# Tuning a minibinder against a DUF1217 domain-containing protein

The target is a DUF1217 domain-containing protein from Hyphomicrobiales.

Target sequence: MQPWFQDLRSPAARSGAPAGWTQDPGATTMRWRRWGLSAMAIDFGSTFATYNYYQKNSAMALKTKAAEPIVKNDIAYFRANITKVKTVDEFVGNYRLFNFAMNAFGLSEMANAKAYMKKVLNSDLSDSSSFVNKLADDKFKVFARAFSNLNPTNALTTVPATADDVVGYYLNQSIETELGQTDQGVQLALYFKRNAATIKSAYSILGDPALYKVVKTVFNLPDNMGKVDIAQQKRIVDAKLNVNDLQDPTKVNKLLQRFAAIWDATNNTAANNPILTLFNTSSSRSSVSSGAASSIIGLKYGG

Starting binder sequence: SLSSDDLLDILPIALRKGLSNASEAESWLKSKGFSDDEIESLVILFELFMSGDDDDDEEKIDEALDEMFEKFDDDS

The predicted pose of the binder on its target:
């Protein structure tokens, strides 16, 4: 029965840009640097240390990411072209512009669901019964508001995001993705931090695998949680986490520091870091990757 | 059994899973209590959501959503 699911299960047919795809003119030698792009991402040997660095040093991280040739080119395209689209159909039909925006809002997995996203963008934001307002996951409503100028129903009653706002979201998402290539715990923590203010109920957490992974880890929720009905899952999460606390950046940071510490302990960085396995005794360098560049060791010794 | 409100909460999750792995999406939906008939209806809706040919998809999507909401409201 499900032949279209089989077609969709071929990610290569639907994949966006595999590594090496976005080569600009004169950037042929940059394939080596795509491998080395994570060398601009600093890894302090643990999820806890790396999370604390990036949450404190976000301005420098954003500036460094924005200077990368591929990222710079994509930002320049977005800035030059976002003001030229006037309708939802034009926006979604410009795959480069649309994919940039979807990535910026953490929705890149939905980029092939164009008709779904058109329905999101065409929703009346002021009508509590509209499609987008019925969704518990506020990311779609945030996205629709950011581009509300494209929908005449919303254009006179809302303030859309600026190009600078969207670029900032894109840069944060790009940093998180790059860090996740070597440390999924850091990616999860930074993603949660950036989205915490949009969480209005436990259903928002249940509906986002990355948010749910953070909550399951912090509160040691059982792996078979997904076999429990969704209303019971909400009750369990509500018993452990007051979602109103997610509006307080200090409480969110404490939660994520705890997450990162648990992540370091539970994901046994020895399996991901042969150097720790070799030391096996007093070494605290458990999250140093097995291919650890001298830059990680140099940063630790140099400060 | 799930209500129509629960459908809207689950819809983007199921769609994301189906975009990456159809078998995983189906298994996940079964684990959330969806019947085979409900999953079949969702598959049709998801095909409309992912259509590359958009000319008449909006009307078909609205019809499919209305049918899904009636089905889940009758079950709740």

All structures and binding outcomes here are computed predictions, not measurements.

## Round 1: F69Y

Binder F69, in helix 4, has no consistent contact with the target. What does adding a hydroxyl to its ring do?

Prediction: The modelled interface improves greatly, and F69Y is carried forward. Y69 only grazes target K134, but the binder shifts: its P12 meets target Y116 and its F49 rests against target A115 and F131, while some other contacts lapse. The gain may come from this repositioning.

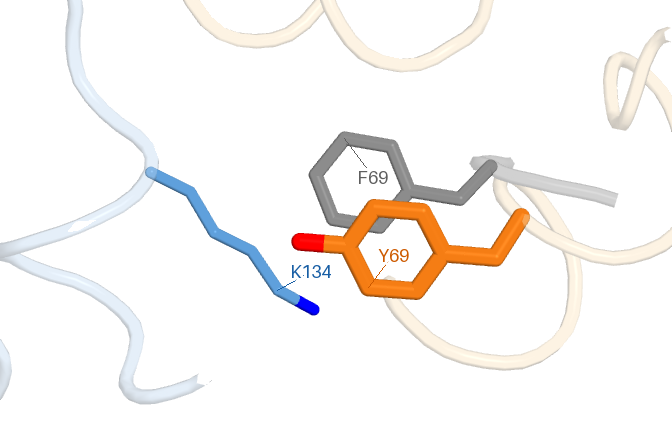
F69Y beside target K134, with the old binder overlaid on the new pose, the old side chain gray, the new one orange and the target blue. These views use one predicted model apiece and draw its polar contacts as dashes; a bond that most other predictions lack is treated as absent in the text.

## Round 2: L8V

Binder L8, in helix 1, lies against target F131 and K134. How does the shorter valine fare?

Prediction: L8V is predicted to destabilize the complex severely and is discarded. The model finds no reliable placement for the binder. Valine probably lacks leucine's reach, and its β-branching is less suited to a helix.

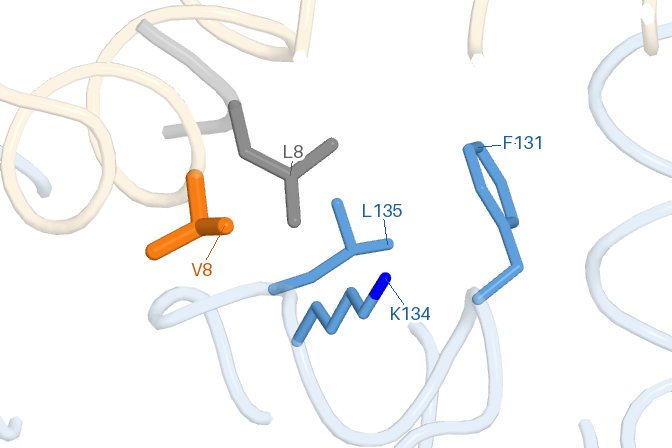
L8V with target F131, K134 and L135.

## Round 3: R16L

In helix 1, binder R16 touches target E109 and M110, forms a salt bridge with D137 and hydrogen-bonds to the G207 backbone, close to the target's positive K139. What follows if it becomes leucine?

Prediction: Binding is predicted to weaken sharply, so R16 stays. L16 still touches target E109 and M110 but makes neither polar interaction. Those bonds apparently outweigh any repulsion from K139.

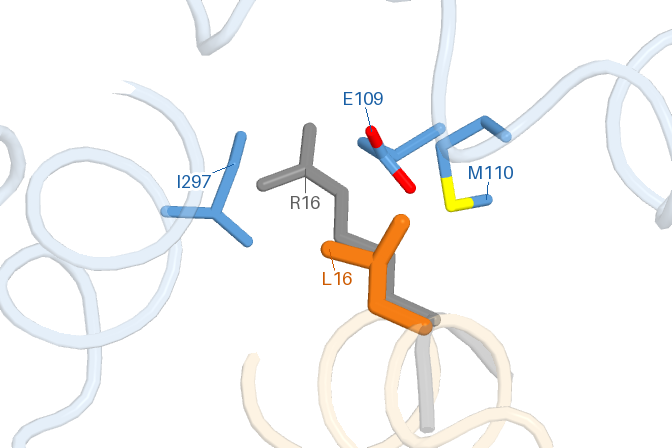
R16L with target E109, M110 and I297, the old binder overlaid on the new pose.

## Round 4: K32Q

Binder K32, in helix 2, hydrogen-bonds to the backbone of target G226, and its own backbone bonds to that of target I230. What happens with neutral glutamine?

Prediction: K32Q is expected to enhance affinity and joins the best design so far. Q32 leans on target I230 and hydrogen-bonds to its backbone, while binder I13 gains contact with I230 and binder R16 with target G207. An amide can both donate and accept hydrogen bonds, which may suit this exposed backbone.

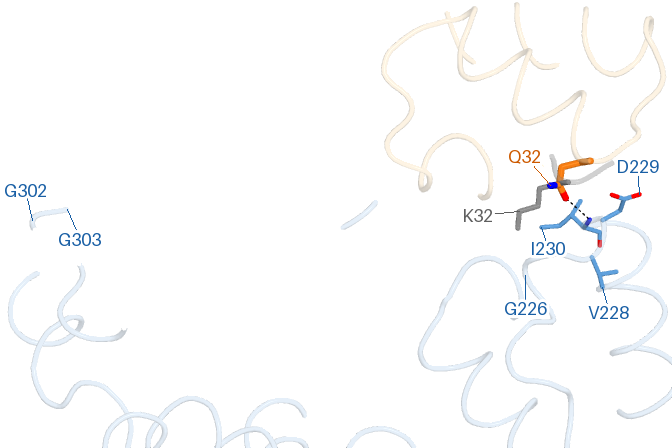
K32Q with target G226, V228, D229 and I230.

## Round 5: D5L

Binder D5, in helix 1, has no regular partner on the target. Does a hydrophobic leucine change anything?

Prediction: Computed binding is about the same, and D5 remains. L5 reaches target K134, while binder R16 leaves target G207, perhaps an even trade.

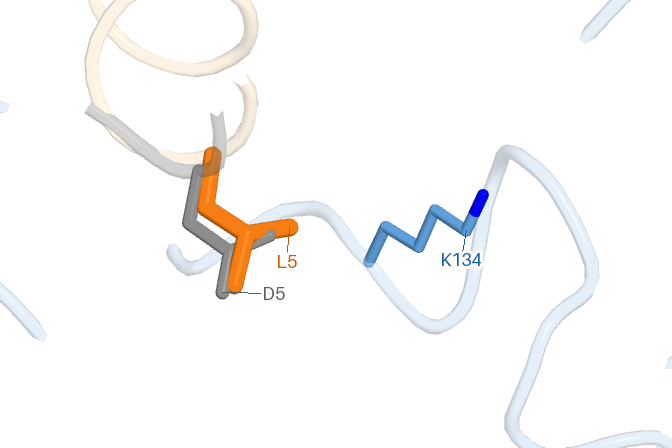
D5L with target K134.

## Round 6: D6S

Also in helix 1, binder D6 rests against target Y203. What is the effect of a small, uncharged serine?

Prediction: Expected affinity hardly moves, so the mutation is not kept. S6 merely brushes Y203, and binder R16 loses target G207. Close packing at position 6 seems to contribute little in this design.

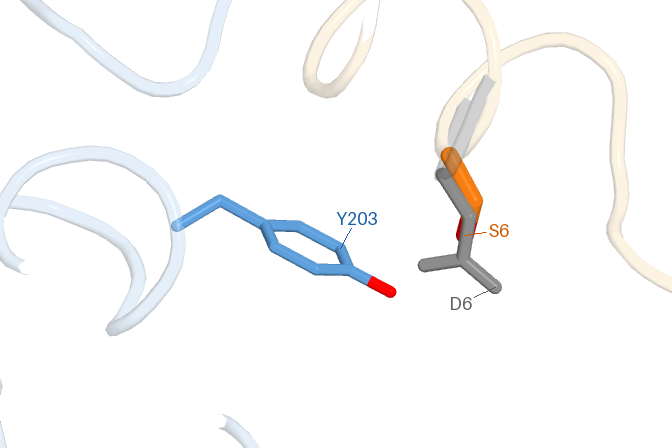
D6S with target Y203.

## Round 7: Y69L

In the best design so far, Y69 on helix 4 lies against target K134. How does leucine compare with the aromatic ring?

Prediction: The modelled interface deteriorates markedly, and Y69 stays. L69 has no lasting target contact. Binder P12 loses target M110 and binder F49 its packing with target A115, although binder L11 and L19 gain contacts. Tyrosine may help set how the whole binder sits.

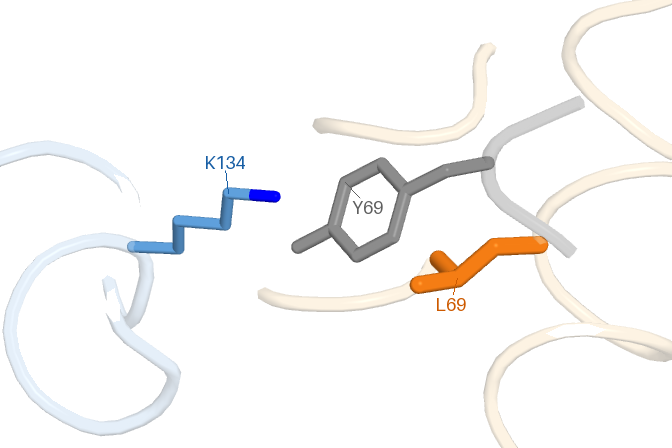
Y69L with target K134.

## Round 8: I10L

Binder I10, in helix 1, contacts target Y203. What comes of swapping it for its isomer?

Prediction: I10L is predicted to diminish binding and is dropped. L10 keeps Y203 and adds target I230, while binder R16 loses target G207. That loss also occurs with neutral mutations, so the contacts leave this result unexplained.

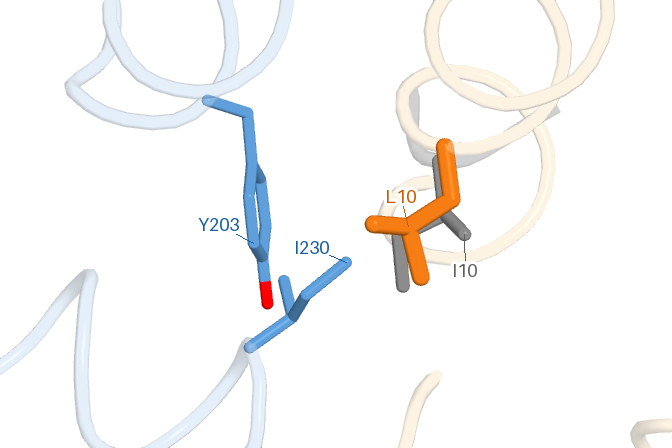
I10L with target Y203 and I230.

## Round 9: D62E

Binder D62, in helix 4, forms a salt bridge with target K119. Does the length of the acid matter?

Prediction: The modelled complex is about as stable as before, and D62 is retained. E62 makes the same bridge, probably because the flexible lysine accommodates either length.

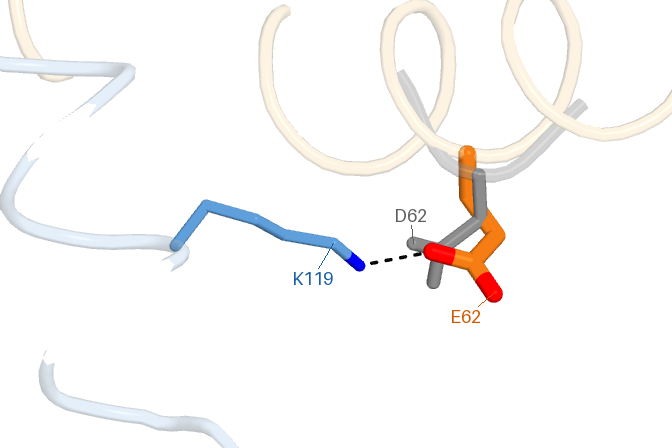
D62E with target K119.

## Round 10: D5I

Binder D5 still lacks a consistent target contact. What does isoleucine do at this spot in helix 1?

Prediction: D5I is expected to reduce affinity greatly and is set aside. I5 only skims target Y203 and I230, and binder P12 and R16 lose target M110 and G207, respectively. Since leucine is tolerated here, the likelier problem is β-branching in the helix rather than hydrophobicity.

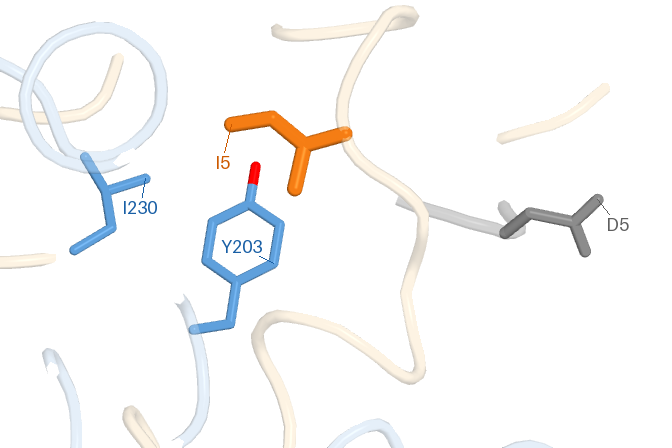
D5I with target Y203 and I230, the old binder overlaid on the new pose.

## Round 11: D9V

Binder D9, in helix 1, touches target A136 and Y203 and hydrogen-bonds to the A136 backbone. What if it becomes valine?

Prediction: The mutation is predicted to weaken binding, so D9 stays. V9 keeps only a glancing contact with A136. Its side chain cannot accept a hydrogen bond, which likely accounts for part of the loss.

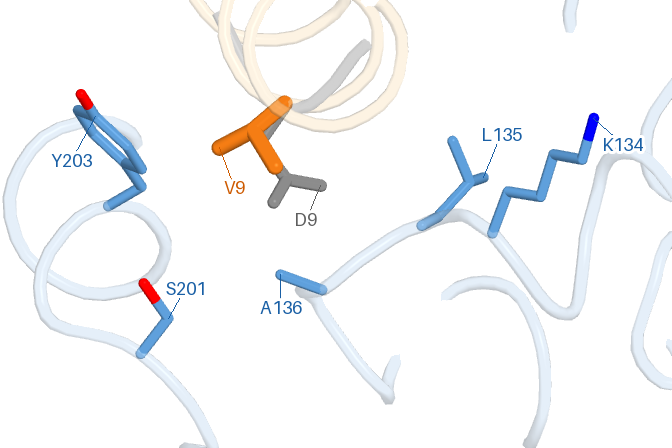
D9V with target K134, L135, A136, S201 and Y203.

## Round 12: Y69V

Binder Y69 extends from helix 4 to target K134. How does the complex respond to a compact valine there?

Prediction: Y69V is predicted to destabilize the complex substantially and is not adopted. V69 finds no steady partner and the binder shifts. Its F49 gains backbone hydrogen bonds, but its P12 and R16 lose target M110 and its L15 loses target A113. With phenylalanine and leucine also trailing tyrosine, both ring and hydroxyl may matter.

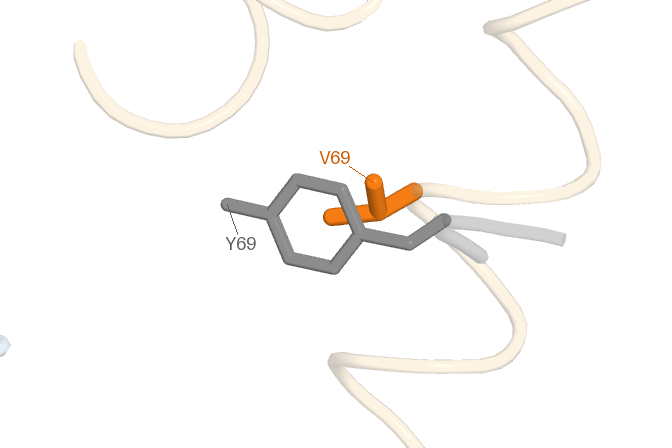
Y69V, with the old binder overlaid on the new pose and no target residue near enough to draw.

## Round 13: L8P

Binder L8 sits against target F131 and K134. What does proline bring to this position?

Prediction: L8P is predicted to diminish binding steeply, and L8 remains. P8 keeps K134 but loses F131, and binder P12 parts from target M110. Proline may distort helix 1 and, like valine, is probably too short to fill leucine's place.

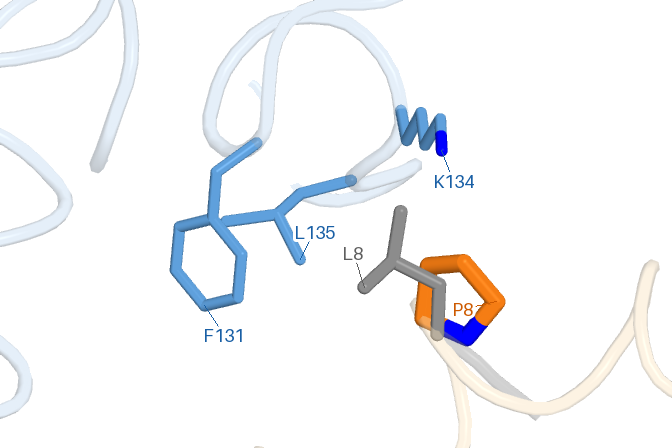
L8P with target F131, K134 and L135.

## Round 14: Q32Y

Binder Q32, in helix 2, touches target I230 and hydrogen-bonds to its backbone. How does tyrosine, also a hydrogen-bonding residue, fare?

Prediction: The modelled interface deteriorates badly, so Q32 stays. Y32 makes no consistent target contact, and binder I13 loses I230 too. The rigid ring probably cannot place its polar group where the amide sits.

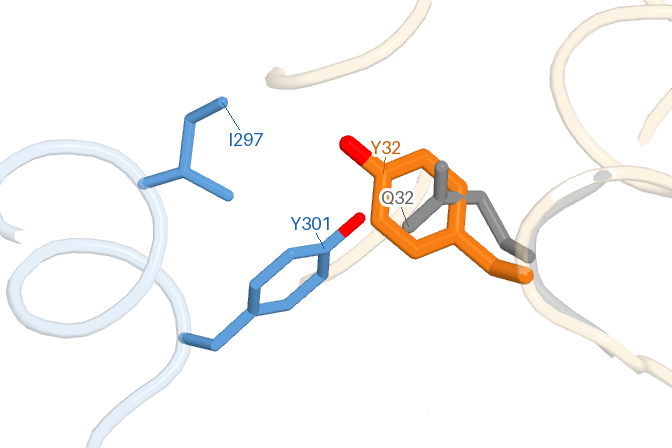
Q32Y with target I297 and Y301, the old binder overlaid on the new pose.

## Round 15: L2F

Binder L2, in the N-terminal loop, lightly brushes target Y203. What happens when it becomes phenylalanine?

Prediction: L2F is predicted to strengthen binding and enters the best design so far. F2 settles against target I230 and A231. New hydrogen bonds link binder D6 to target Y203, and binder Q32 to target Q233 and the G226 backbone. The larger ring plausibly covers this nonpolar patch and steadies nearby polar contacts.

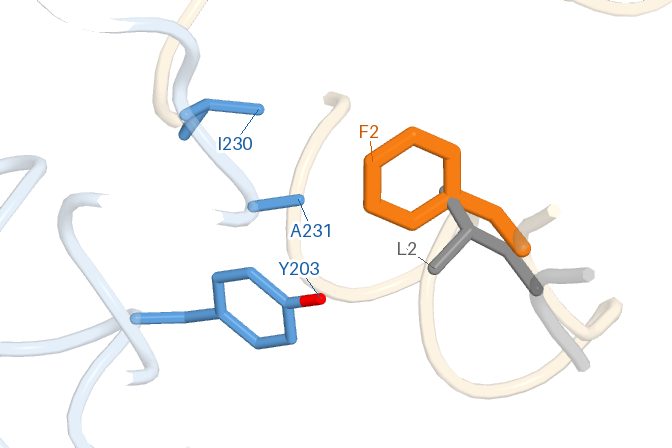
L2F with target Y203, I230 and A231.

## Round 16: Q32I

Binder Q32 now hydrogen-bonds to target Q233 and the backbones of G226 and I230. What does isoleucine do beside the target's nonpolar I230?

Prediction: Q32I is expected to reduce affinity sharply and is discarded. I32 packs with I230 and their backbones bond, but the side-chain hydrogen bonds vanish. Binder D6 also loses its bond to target Y203, and binder I13 its contact with I230. Packing apparently cannot replace the amide.

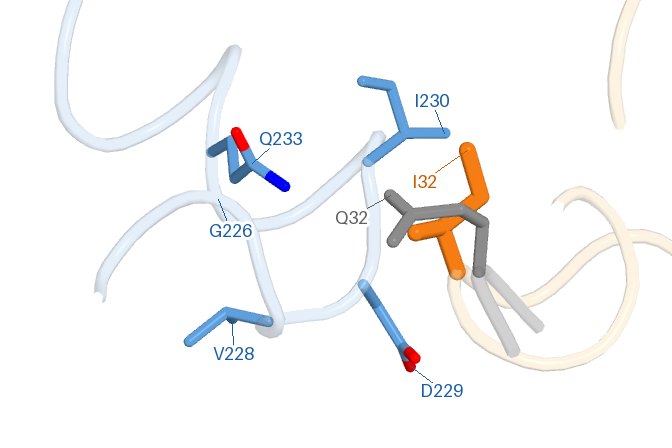
Q32I with target G226, V228, D229, I230 and Q233.

## What this target wants from a binder

The best design overall is L2F+K32Q+F69Y, which is predicted to bind far more strongly than the starting design.

Final sequence: SFSSDDLLDILPIALRKGLSNASEAESWLKSQGFSDDEIESLVILFELFMSGDDDDDEEKIDEALDEMYEKFDDDS

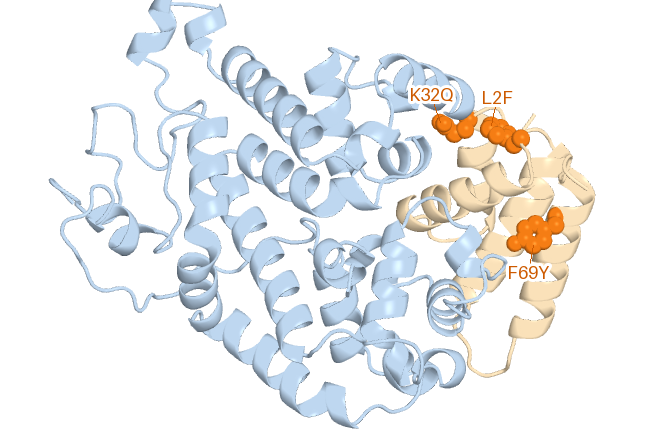
The final complex, with the target pale blue, the binder pale orange and the side chains of L2F+K32Q+F69Y as orange spheres.

The predictions favor broad hydrophobic contact. Binder L8 meets target F131, K134 and L135, while binder L11, P12 and L15 cover the surface around target M110, Y116 and F140. Binder I10 and I13 lie against target Y203, and binder F49 and L65 against target K119 and F131. Of these, only positions 8 and 10 are tested, and they favor leucine and isoleucine, respectively. At position 2, phenylalanine extends the packing to target I230 and A231.

The models also favor well-placed polar groups: aspartate at binder position 9 for the target's A136 backbone, and glutamine at 32 for target G226, I230 and Q233. Arginine is preferred at 16, where it ends up forming salt bridges with target E109 and D208. Either acid serves at 62, opposite target K119, and position 6 tolerates serine, at least before L2F. Tyrosine is strongly favored at 69 even though it is not among the final steady contacts, suggesting an indirect role.

The predictions argue against shortening binder L8, placing hydrophobic residues at 9, 16 or 32, and replacing Y69. Every valine, isoleucine or proline introduced into a binder helix also lowers predicted binding, although lost contacts may matter as much as helix preference.